# Fitting a minibinder to a bacterial peptidoglycan ligase

The surface this binder covers combines a loop bearing a tryptophan and a tyrosine, neighbouring strands, and the exposed backbone at the end of a helix. It belongs to bacterial UDP-N-acetylmuramoylalanyl-D-glutamate--2,6-diaminopimelate ligase.

Target sequence: MKIQDLQNGDLIFVSSQSDIAEAIQRSTGWYNHVAIFFAGWIYHATSKRGVIKEPIDQFLQVDECYAVYACSDIDVKAVWKRAEQHLYKPYNNSFYPDTIGFYCSEYIAEILPIFETIPMQFGDEKEKIAPFWQQYYKELGLAVPLHQPGTNPSQLAQSEKLVYKGRLDD

Starting binder, 66 residues: MTEEEKLALIEELKARLEQVVIDGLKDFQKELKAFIKEAKAAGYSSSEIKAYADDAYGEGEQARKQ

Predicted structure:
């Protein structure tokens, strides 16, 4: 599909892979980021800049894939208003529930409240907390929020209220 | 490998990956590894493989919901 086919309130899911081997080594899901489209703007929570809006042409990168999903039966104007209300809030880098700020799927779930939370996972059956997350939370001085309520992009995409529209063409 | 054989292979690989998505992702990482390995062996680029995998995932999610 083309950029001009995007509708207000469309969700854009990103699968970023710097190396295909690294994608194999990551935990569950294909998508690692999610954003929402309104009138040529992309609204999303970013790890470096918190909650921002940017032109879609600035958001799209040459070597990335962008899957588009539409939510049925939404009040687009109300969702857009909530997207604006949270602009410039910080990124939630702890992933803790009830923390000031948002990680990417947390922001989308806040402005479009159709998603359930799931118990967060940080590893697999063999290793419940992967070494990456052990080091991550050690540096933060926080406990790993294992099994606490949260969201992730691939989990949002599984919602029966979302309809896949296609991949944005390069 | 001929272009016809490459096209048949990638369509088979996409269908396999799509089916794992339909089945609820239990074996997704295993099938994704096989997908990447077989497509690379057939001569597909990393960018092509990424695009085909993304298409198969999105189509699989839509099919799972039906």
């Amino acid at each position: 599909m083309k950029i001009q086919d995007l509708q207000n309130g469309d969700l854009i899911f990103v699968s970023s892979q710097s190396d295909i081997a690294e994608a194999i080594q990551r935990s569950t899901g294909w998508y690692n980021h999610v954003a929402i489209f309104f009138a040529g703007w992309i609204y999303h929570a970013t790890s470096k800049r918190g909650v921002i809006k940017e032109p879609i042409d600035q958001f799209l990168q040459v070597d990335e894939c962008y899957a588009v999903y539409a939510c049925s039966d939404i009040d687009v104007k109300a969702v857009w208003k909530r997207a604006e209300q949270h602009l410039y809030k910080p990124y939630n880098n702890s992933f803790y529930p009830d923390t000031i700020g948002f990680y990417c799927s947390e922001y989308i779930a806040e402005i479009l409240p159709i998603f359930e939370t799931i118990p967060m996972q940080f590893g697999d059956e063999k290793e419940k907390i992967a070494p990456f997350w052990q080091q991550y939370y050690k540096e933060l001085g926080l406990a790993v929020p294992l099994h606490q309520p949260g969201t992730n992009p691939s989990q949002l995409a599984q919602s029966e209220k979302l309809v896949y529209k296609g991949r944005l063409d390069d | 490998m001929t272009e016809e054989e490459k096209l048949a292979l990638i369509e088979e690989l996409k269908a396999r990956l799509e089916q794992v998505v339909i089945d609820g992702l239990k074996d997704f990482q295993k099938e994704l590894k096989a997908f990447i390995k077989e497509a690379k062996a057939a001569g597909y680029s990393s960018s092509e493989i990424k695009a085909y995998a993304d298409d198969a995932y999105g189509e699989g999610e839509q099919a799972r919901k039906q």

Every structure and binding effect here comes from a prediction model, so each is at best an informed guess and none is a measurement.

The binder initially lays helix 3 across this surface, with support from helix 2. Each trial alters the parent sequence, meaning the best design so far.

## K33D, S47R, A53I

Problem: What happens with K33D in helix 2 and S47R and A53I in helix 3?

Solution: The variant ranks far worse. Binder Ala53 rests against target Trp30, whereas Lys33 and Ser47 of the binder have no lasting contacts. No reliable pose emerges, perhaps because branched isoleucine crowds the tryptophan.

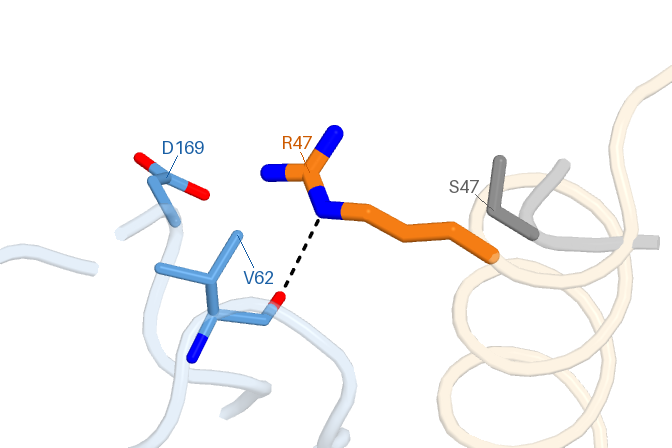
S47R is shown with target Val62 and Asp169, the old side chain gray, the new one orange and target residues blue. Here and below, any dashes link polar atoms that lie close in one sampled model; some don't hold up in repeat predictions, and the text doesn't count them.

## D54E, D55L, E61H

Problem: How does helix 3 take D54E, D55L and E61H?

Solution: Predicted affinity is much lower. In the parent sequence, Asp54 hydrogen-bonds to target Ser15 and Trp30, Asp55 pairs with target Arg167, and Glu61 lies against target Gln158. The variant's placement is uncertain, but leucine cannot keep a salt bridge.

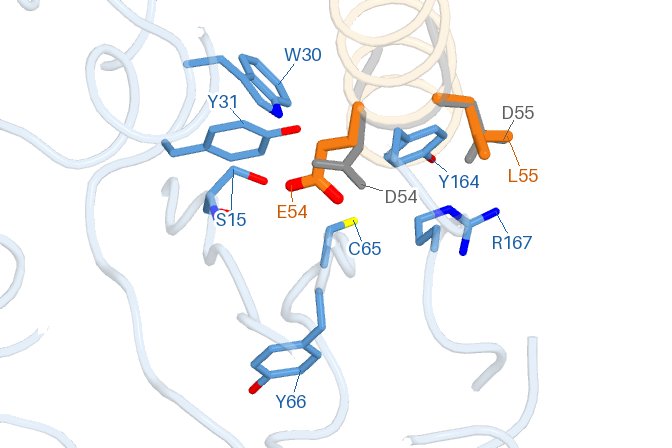
D54E and D55L are overlaid on the parent pose near target Ser15, Trp30 and Arg167.

## D54Y, E61M, K65I

Problem: What follows when D54Y, E61M and K65I remove charges from helix 3?

Solution: The design ranks far worse. Binder Lys65 originally hydrogen-bonds to the backbone of target Ala157, Ser159 and Leu162. The binder now docks differently, with Tyr54 against target Lys89, Pro90 and Ile100, leaving its Met61 and Ile65 without steady partners.

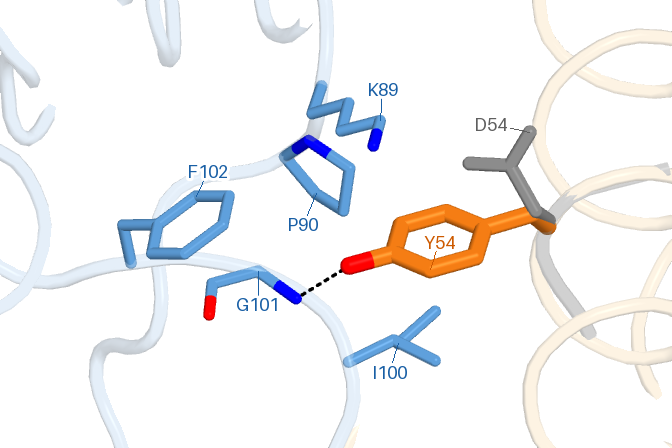
D54Y appears near target Lys89, Pro90 and Ile100, with the parent overlaid on the variant's pose.

## L25K, K33M, K65R

Problem: How do the loop substitution L25K and the helical K33M and K65R fare?

Solution: Predicted affinity falls sharply. Binder Leu25 only grazes target Gln158, so Lys65 is the one well-engaged binder residue replaced. The new pose is unresolved; arginine keeps the charge, but its broad tip may fit the target's backbone oxygens poorly.

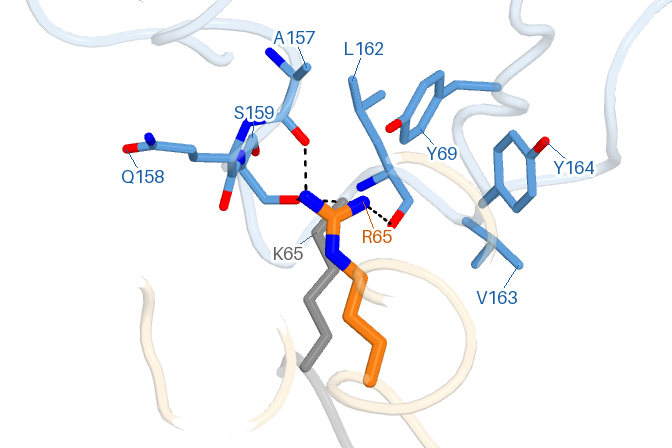
K65R is drawn with target Ala157, Ser159 and Leu162.

## D54Q, G58W, E59D

Problem: What do D54Q, G58W and E59D do to helix 3?

Solution: Together they rank much worse. Binder Gly58 skims target Tyr31, Tyr69 and Tyr164, so tryptophan probably lacks room there. Aspartate also shortens binder Glu59, which leans on target Tyr164, and no dependable complex results.

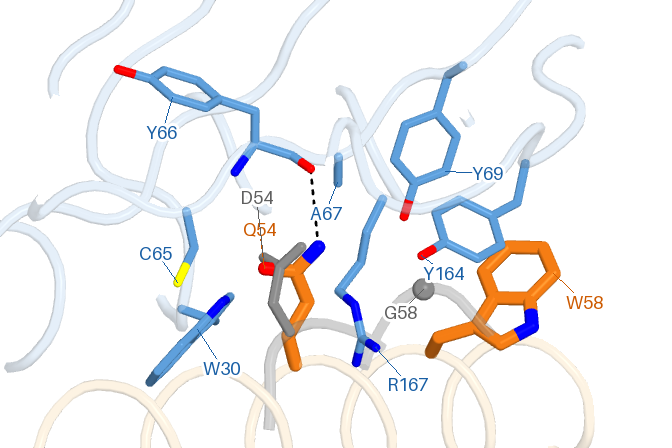
D54Q and G58W appear with target Trp30, Tyr69 and Tyr164.

## F28L, D54E, Q62D

Problem: Where do F28L in helix 2 and D54E and Q62D in helix 3 leave the design?

Solution: It ranks far below the parent sequence, without a trustworthy pose. Leucine removes the ring that binder Phe28 sets against target Trp30, and the longer Glu54 may misplace its hydrogen-bonding group. Binder Gln62, bonded to the backbone of target Tyr164, loses its amide.

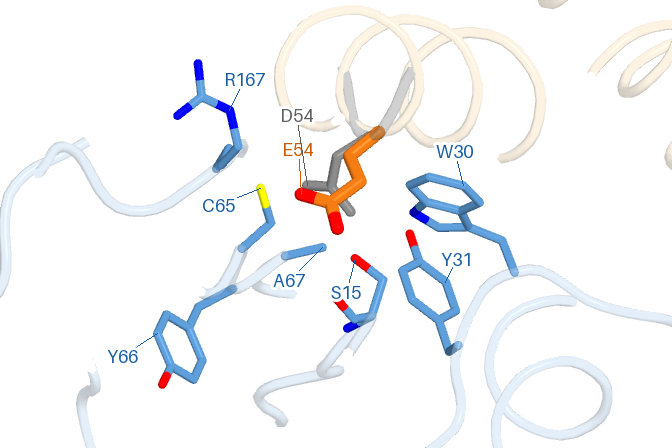
D54E is superimposed on the parent pose beside target Ser15, Trp30 and Cys65.

## K50W, D54Y, Y57V

Problem: What comes of redistributing aromatic rings through K50W, D54Y and Y57V?

Solution: Predicted affinity is far lower. Binder Lys50 bonds to the backbone of target Ser15 and Asp63 and pairs with target Glu64, a network tryptophan cannot reproduce. Valine also removes the ring covering target Trp30 and Tyr31. The variant finds no convincing position.

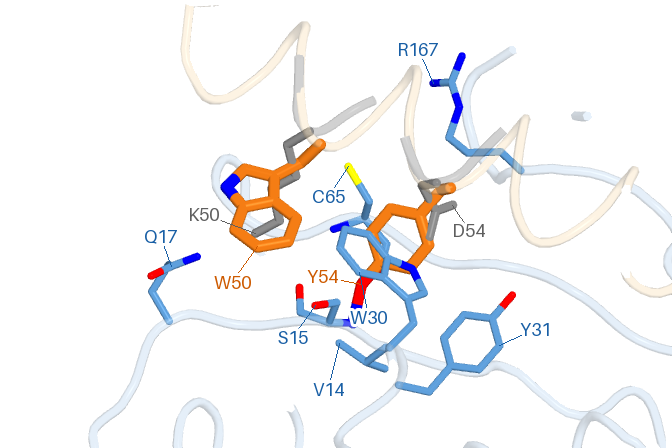
D54Y and K50W are shown with target Ser15, Trp30 and Cys65.

## K40I, K50F, D54I

Problem: How do the hydrophobic substitutions K40I, K50F and D54I compare?

Solution: They rank far worse, and the docking is uncertain. Binder Lys40 has no stable target partner, so the likelier cause is the loss of side-chain hydrogen bonding from positions 50 and 54 around target Ser15.

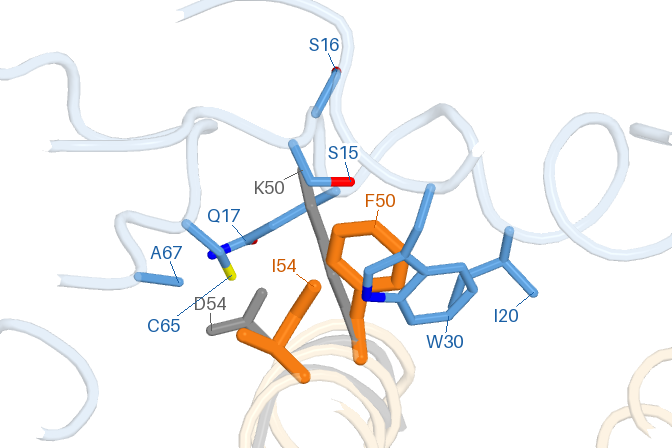
K50F and D54I appear beside target Ser15, Gln17 and Trp30.

## K50P, E59F, K65Q

Problem: What is the effect of K50P, E59F and K65Q along helix 3?

Solution: A large drop in predicted affinity follows. Both lysines that grip target backbone are replaced, as is the glutamate against target Tyr164. Proline may also distort the helix, though no reliable pose is available to show it.

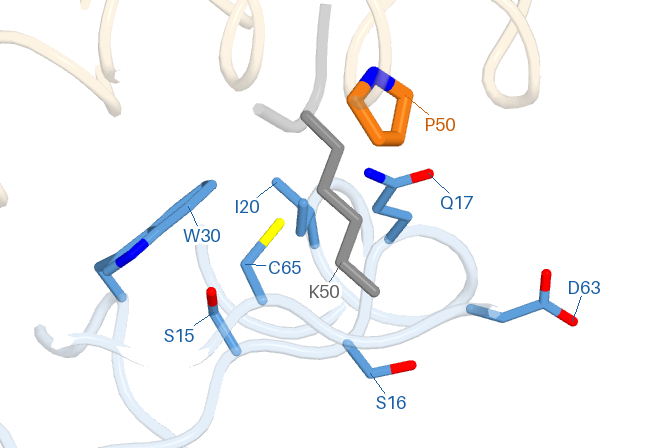
K50P is drawn with target Ser15, Asp63 and Cys65.

## E59V, E61A, K65R

Problem: How does the binder respond to E59V, E61A and K65R near its C-terminus?

Solution: It ranks much worse and cannot be placed with confidence. The original glutamates lie against target Tyr164 and Gln158. Shorter side chains may give up that packing, while arginine may again disturb the lysine's bonds to target backbone.

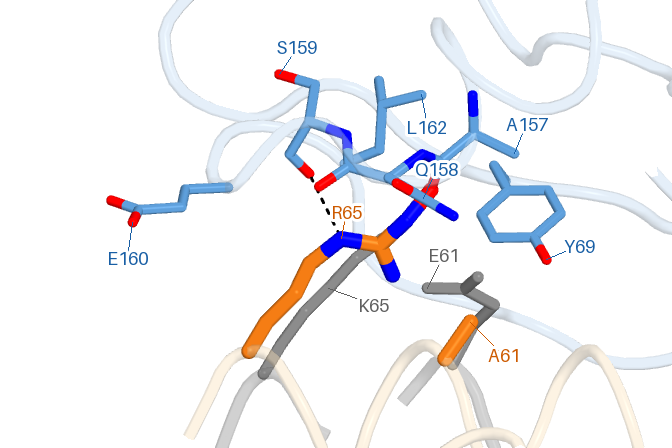
K65R and E61A appear with target Ala157, Gln158 and Ser159.

## A53L, D54S, E59S

Problem: What results from A53L, D54S and E59S in helix 3?

Solution: Predicted affinity is much lower, with no settled pose. Leucine adds bulk beside target Trp30, while the serines offer less surface to target Cys65, Arg167 and Tyr164. Either crowding or lost packing could be responsible.

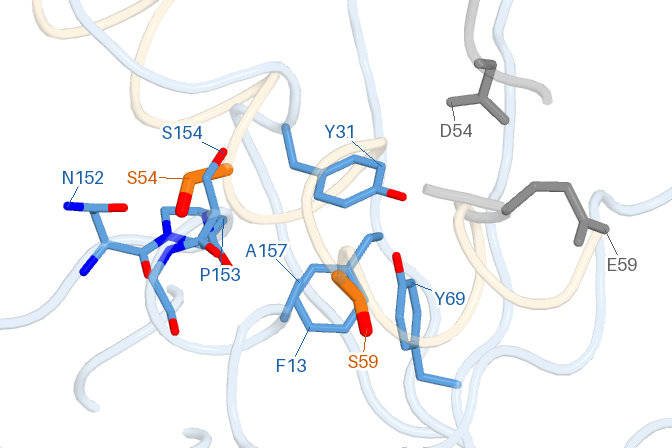
D54S and E59S are overlaid on the parent pose, with target Tyr31, Tyr69 and Ser154 drawn.

## K33P, A51W, Q62N

Problem: How do K33P in helix 2 and A51W and Q62N in helix 3 fare?

Solution: The ranking is essentially unchanged, and the starting design remains the parent sequence. Binder Trp51 rests on target Arg167, which alanine only brushed, and Asn62 preserves the bond to the backbone of target Tyr164. The salt bridge to target Arg167 shifts from binder Asp55 to Asp54, so gains and losses may cancel.

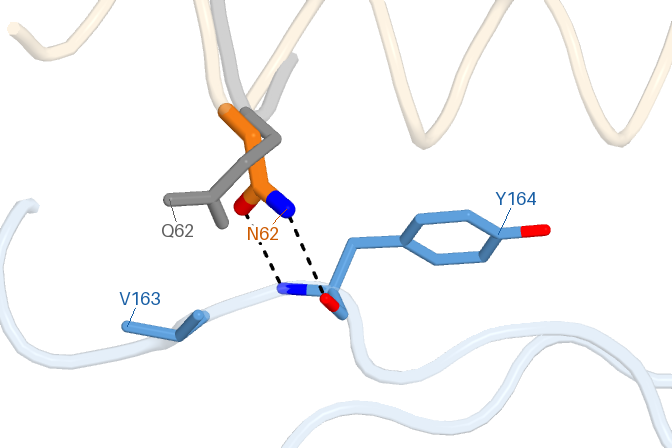
Q62N is shown with target Val163 and Tyr164.

## Q29L, K50L, Y57F

Problem: What happens when Q29L, K50L and Y57F remove polar groups?

Solution: The variant ranks far worse, its position unresolved. Binder Gln29 hardly reaches target Arg26, and Phe57 retains a ring that could cover target Trp30. Losing the polar contacts of binder Lys50 is thus a plausible, though unisolated, cause.

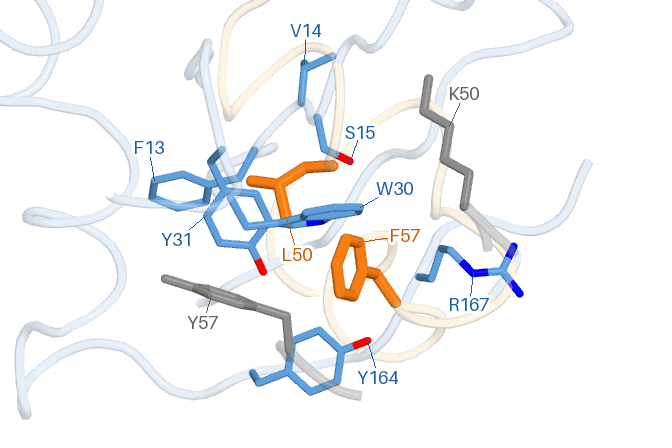
K50L and Y57F are laid over the parent pose near target Ser15, Trp30 and Tyr31.

## Q29L, A53W, D55Y

Problem: How does Q29L do alongside the aromatic substitutions A53W and D55Y?

Solution: Predicted affinity drops steeply, and no credible pose appears. Tyrosine cannot form the salt bridge to target Arg167. Tryptophan, like isoleucine and leucine before it, may overfill the space between binder position 53 and target Trp30.

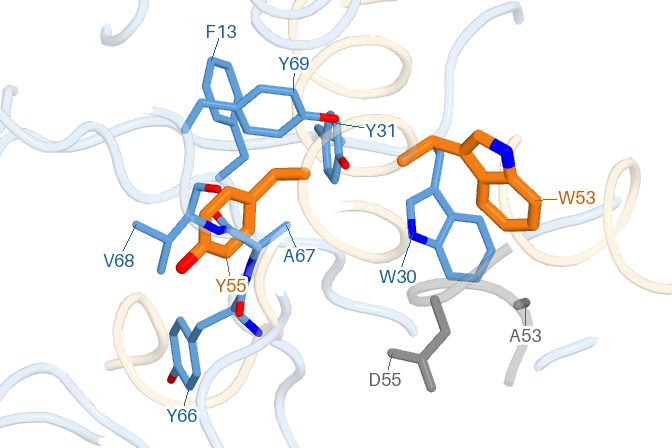
D55Y and A53W are superimposed on the parent pose with target Trp30, Tyr31 and Tyr69.

## I36A, G58A, E61K

Problem: What do I36A in helix 2 and G58A and E61K in helix 3 bring?

Solution: They rank much worse, with doubtful docking. Even a methyl group at binder position 58 may crowd the target's tyrosines, and lysine reverses the charge beside target Gln158. Binder Ile36 has no regular target contact but could support the fold.

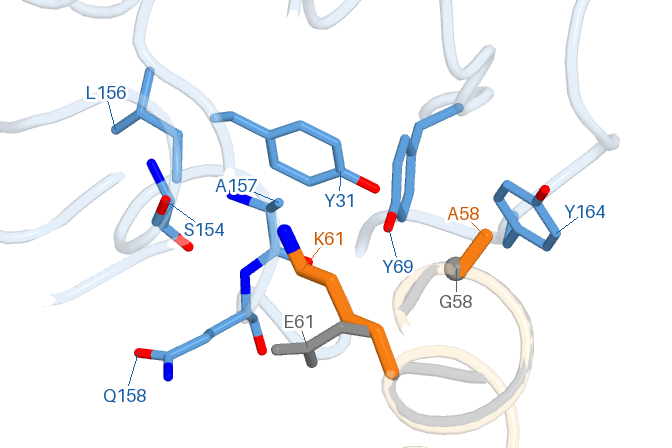
E61K and G58A are overlaid on the parent pose near target Tyr69, Gln158 and Tyr164.

## F28Y, K50R, D54T

Problem: What follows from F28Y in helix 2 and K50R and D54T in helix 3?

Solution: Predicted affinity is far higher, and this becomes the parent sequence. Binder Tyr28 keeps its ring on target Trp30 and adds a hydrogen bond to that residue's backbone. Arg50 gives up lysine's salt bridge but bonds to target Ser15 and the backbone of target Ser16, lying along target Gln17, Trp30 and Cys65.

Thr54 still hydrogen-bonds to target Trp30 and touches target Cys65 and Arg167. Each new side chain combines packing with hydrogen bonding, which may suit this partly polar surface, although none can be credited alone.

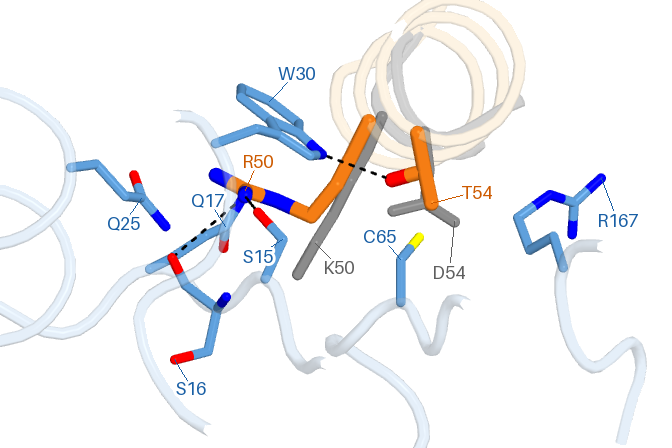
K50R and D54T appear with target Ser15, Ser16, Gln17 and Trp30.

## D27G, Q29N, L32R

Problem: How do D27G in the loop and Q29N and L32R in helix 2 compare?

Solution: The design ranks better, and all three substitutions are carried forward. Binder Arg32 stays against target Trp30, as leucine did, and adds a salt bridge to target Glu22. Asn29 exchanges glutamine's bonds to the backbone of target Gln25 and Arg26 for one to target Asp124. These new polar links may explain the gain; the contacts reveal no role for binder Gly27.

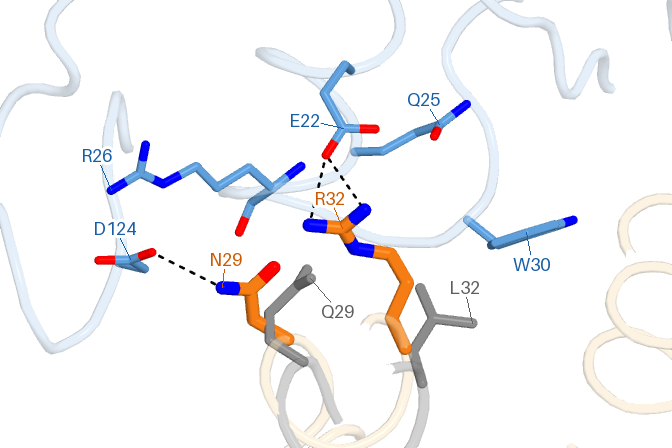
Q29N and L32R are drawn with target Glu22, Arg26, Trp30 and Asp124.

## R32L, R50K, T54S

Problem: What happens when the reversions R32L and R50K accompany T54S?

Solution: Predicted affinity is lower, so the parent sequence stays. Binder Leu32 loses the bridge to target Glu22, and Lys50 bonds to target Gln17 and Asp63 instead of Ser15 and Ser16. Binder Ser54 touches target Trp30 without hydrogen-bonding to it, suggesting that threonine's methyl helps orient the hydroxyl.

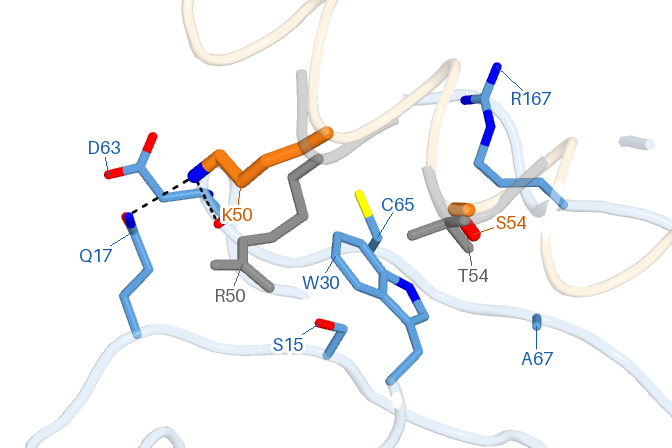
R50K and T54S are shown with target Gln17, Trp30 and Asp63.

## What this target wants from a binder

The best design carries D27G, F28Y, Q29N, L32R, K50R and D54T. It ranks far better than the start, and its interface is confidently predicted.

Final sequence: MTEEEKLALIEELKARLEQVVIDGLKGYNKERKAFIKEAKAAGYSSSEIRAYATDAYGEGEQARKQ

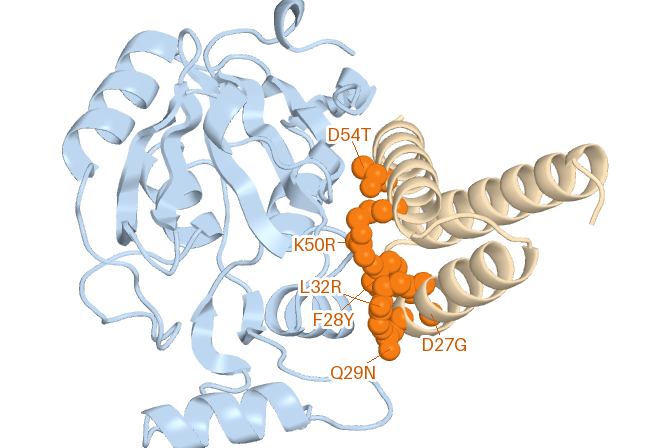
The final complex shows the target in pale blue, the binder in pale orange and side chains that differ from the start as orange spheres.

The predictions favor surrounding target Trp30 with side chains that both pack and make polar bonds: binder Tyr28, Arg32, Arg50 and the compact Thr54, backed by the ring of Tyr57. They also favor keeping binder Asp55 opposite target Arg167, Glu59 and Glu61 against target Tyr164 and Gln158, and Lys65 at the exposed backbone around target Ser159.

Because substitutions always come in groups, the cautions about single positions are inferences. On the binder, the predictions argue against enlarging Ala53 or Gly58, placing hydrophobic residues at 50, putting long or bulky ones at 54, and replacing Lys65, even with arginine.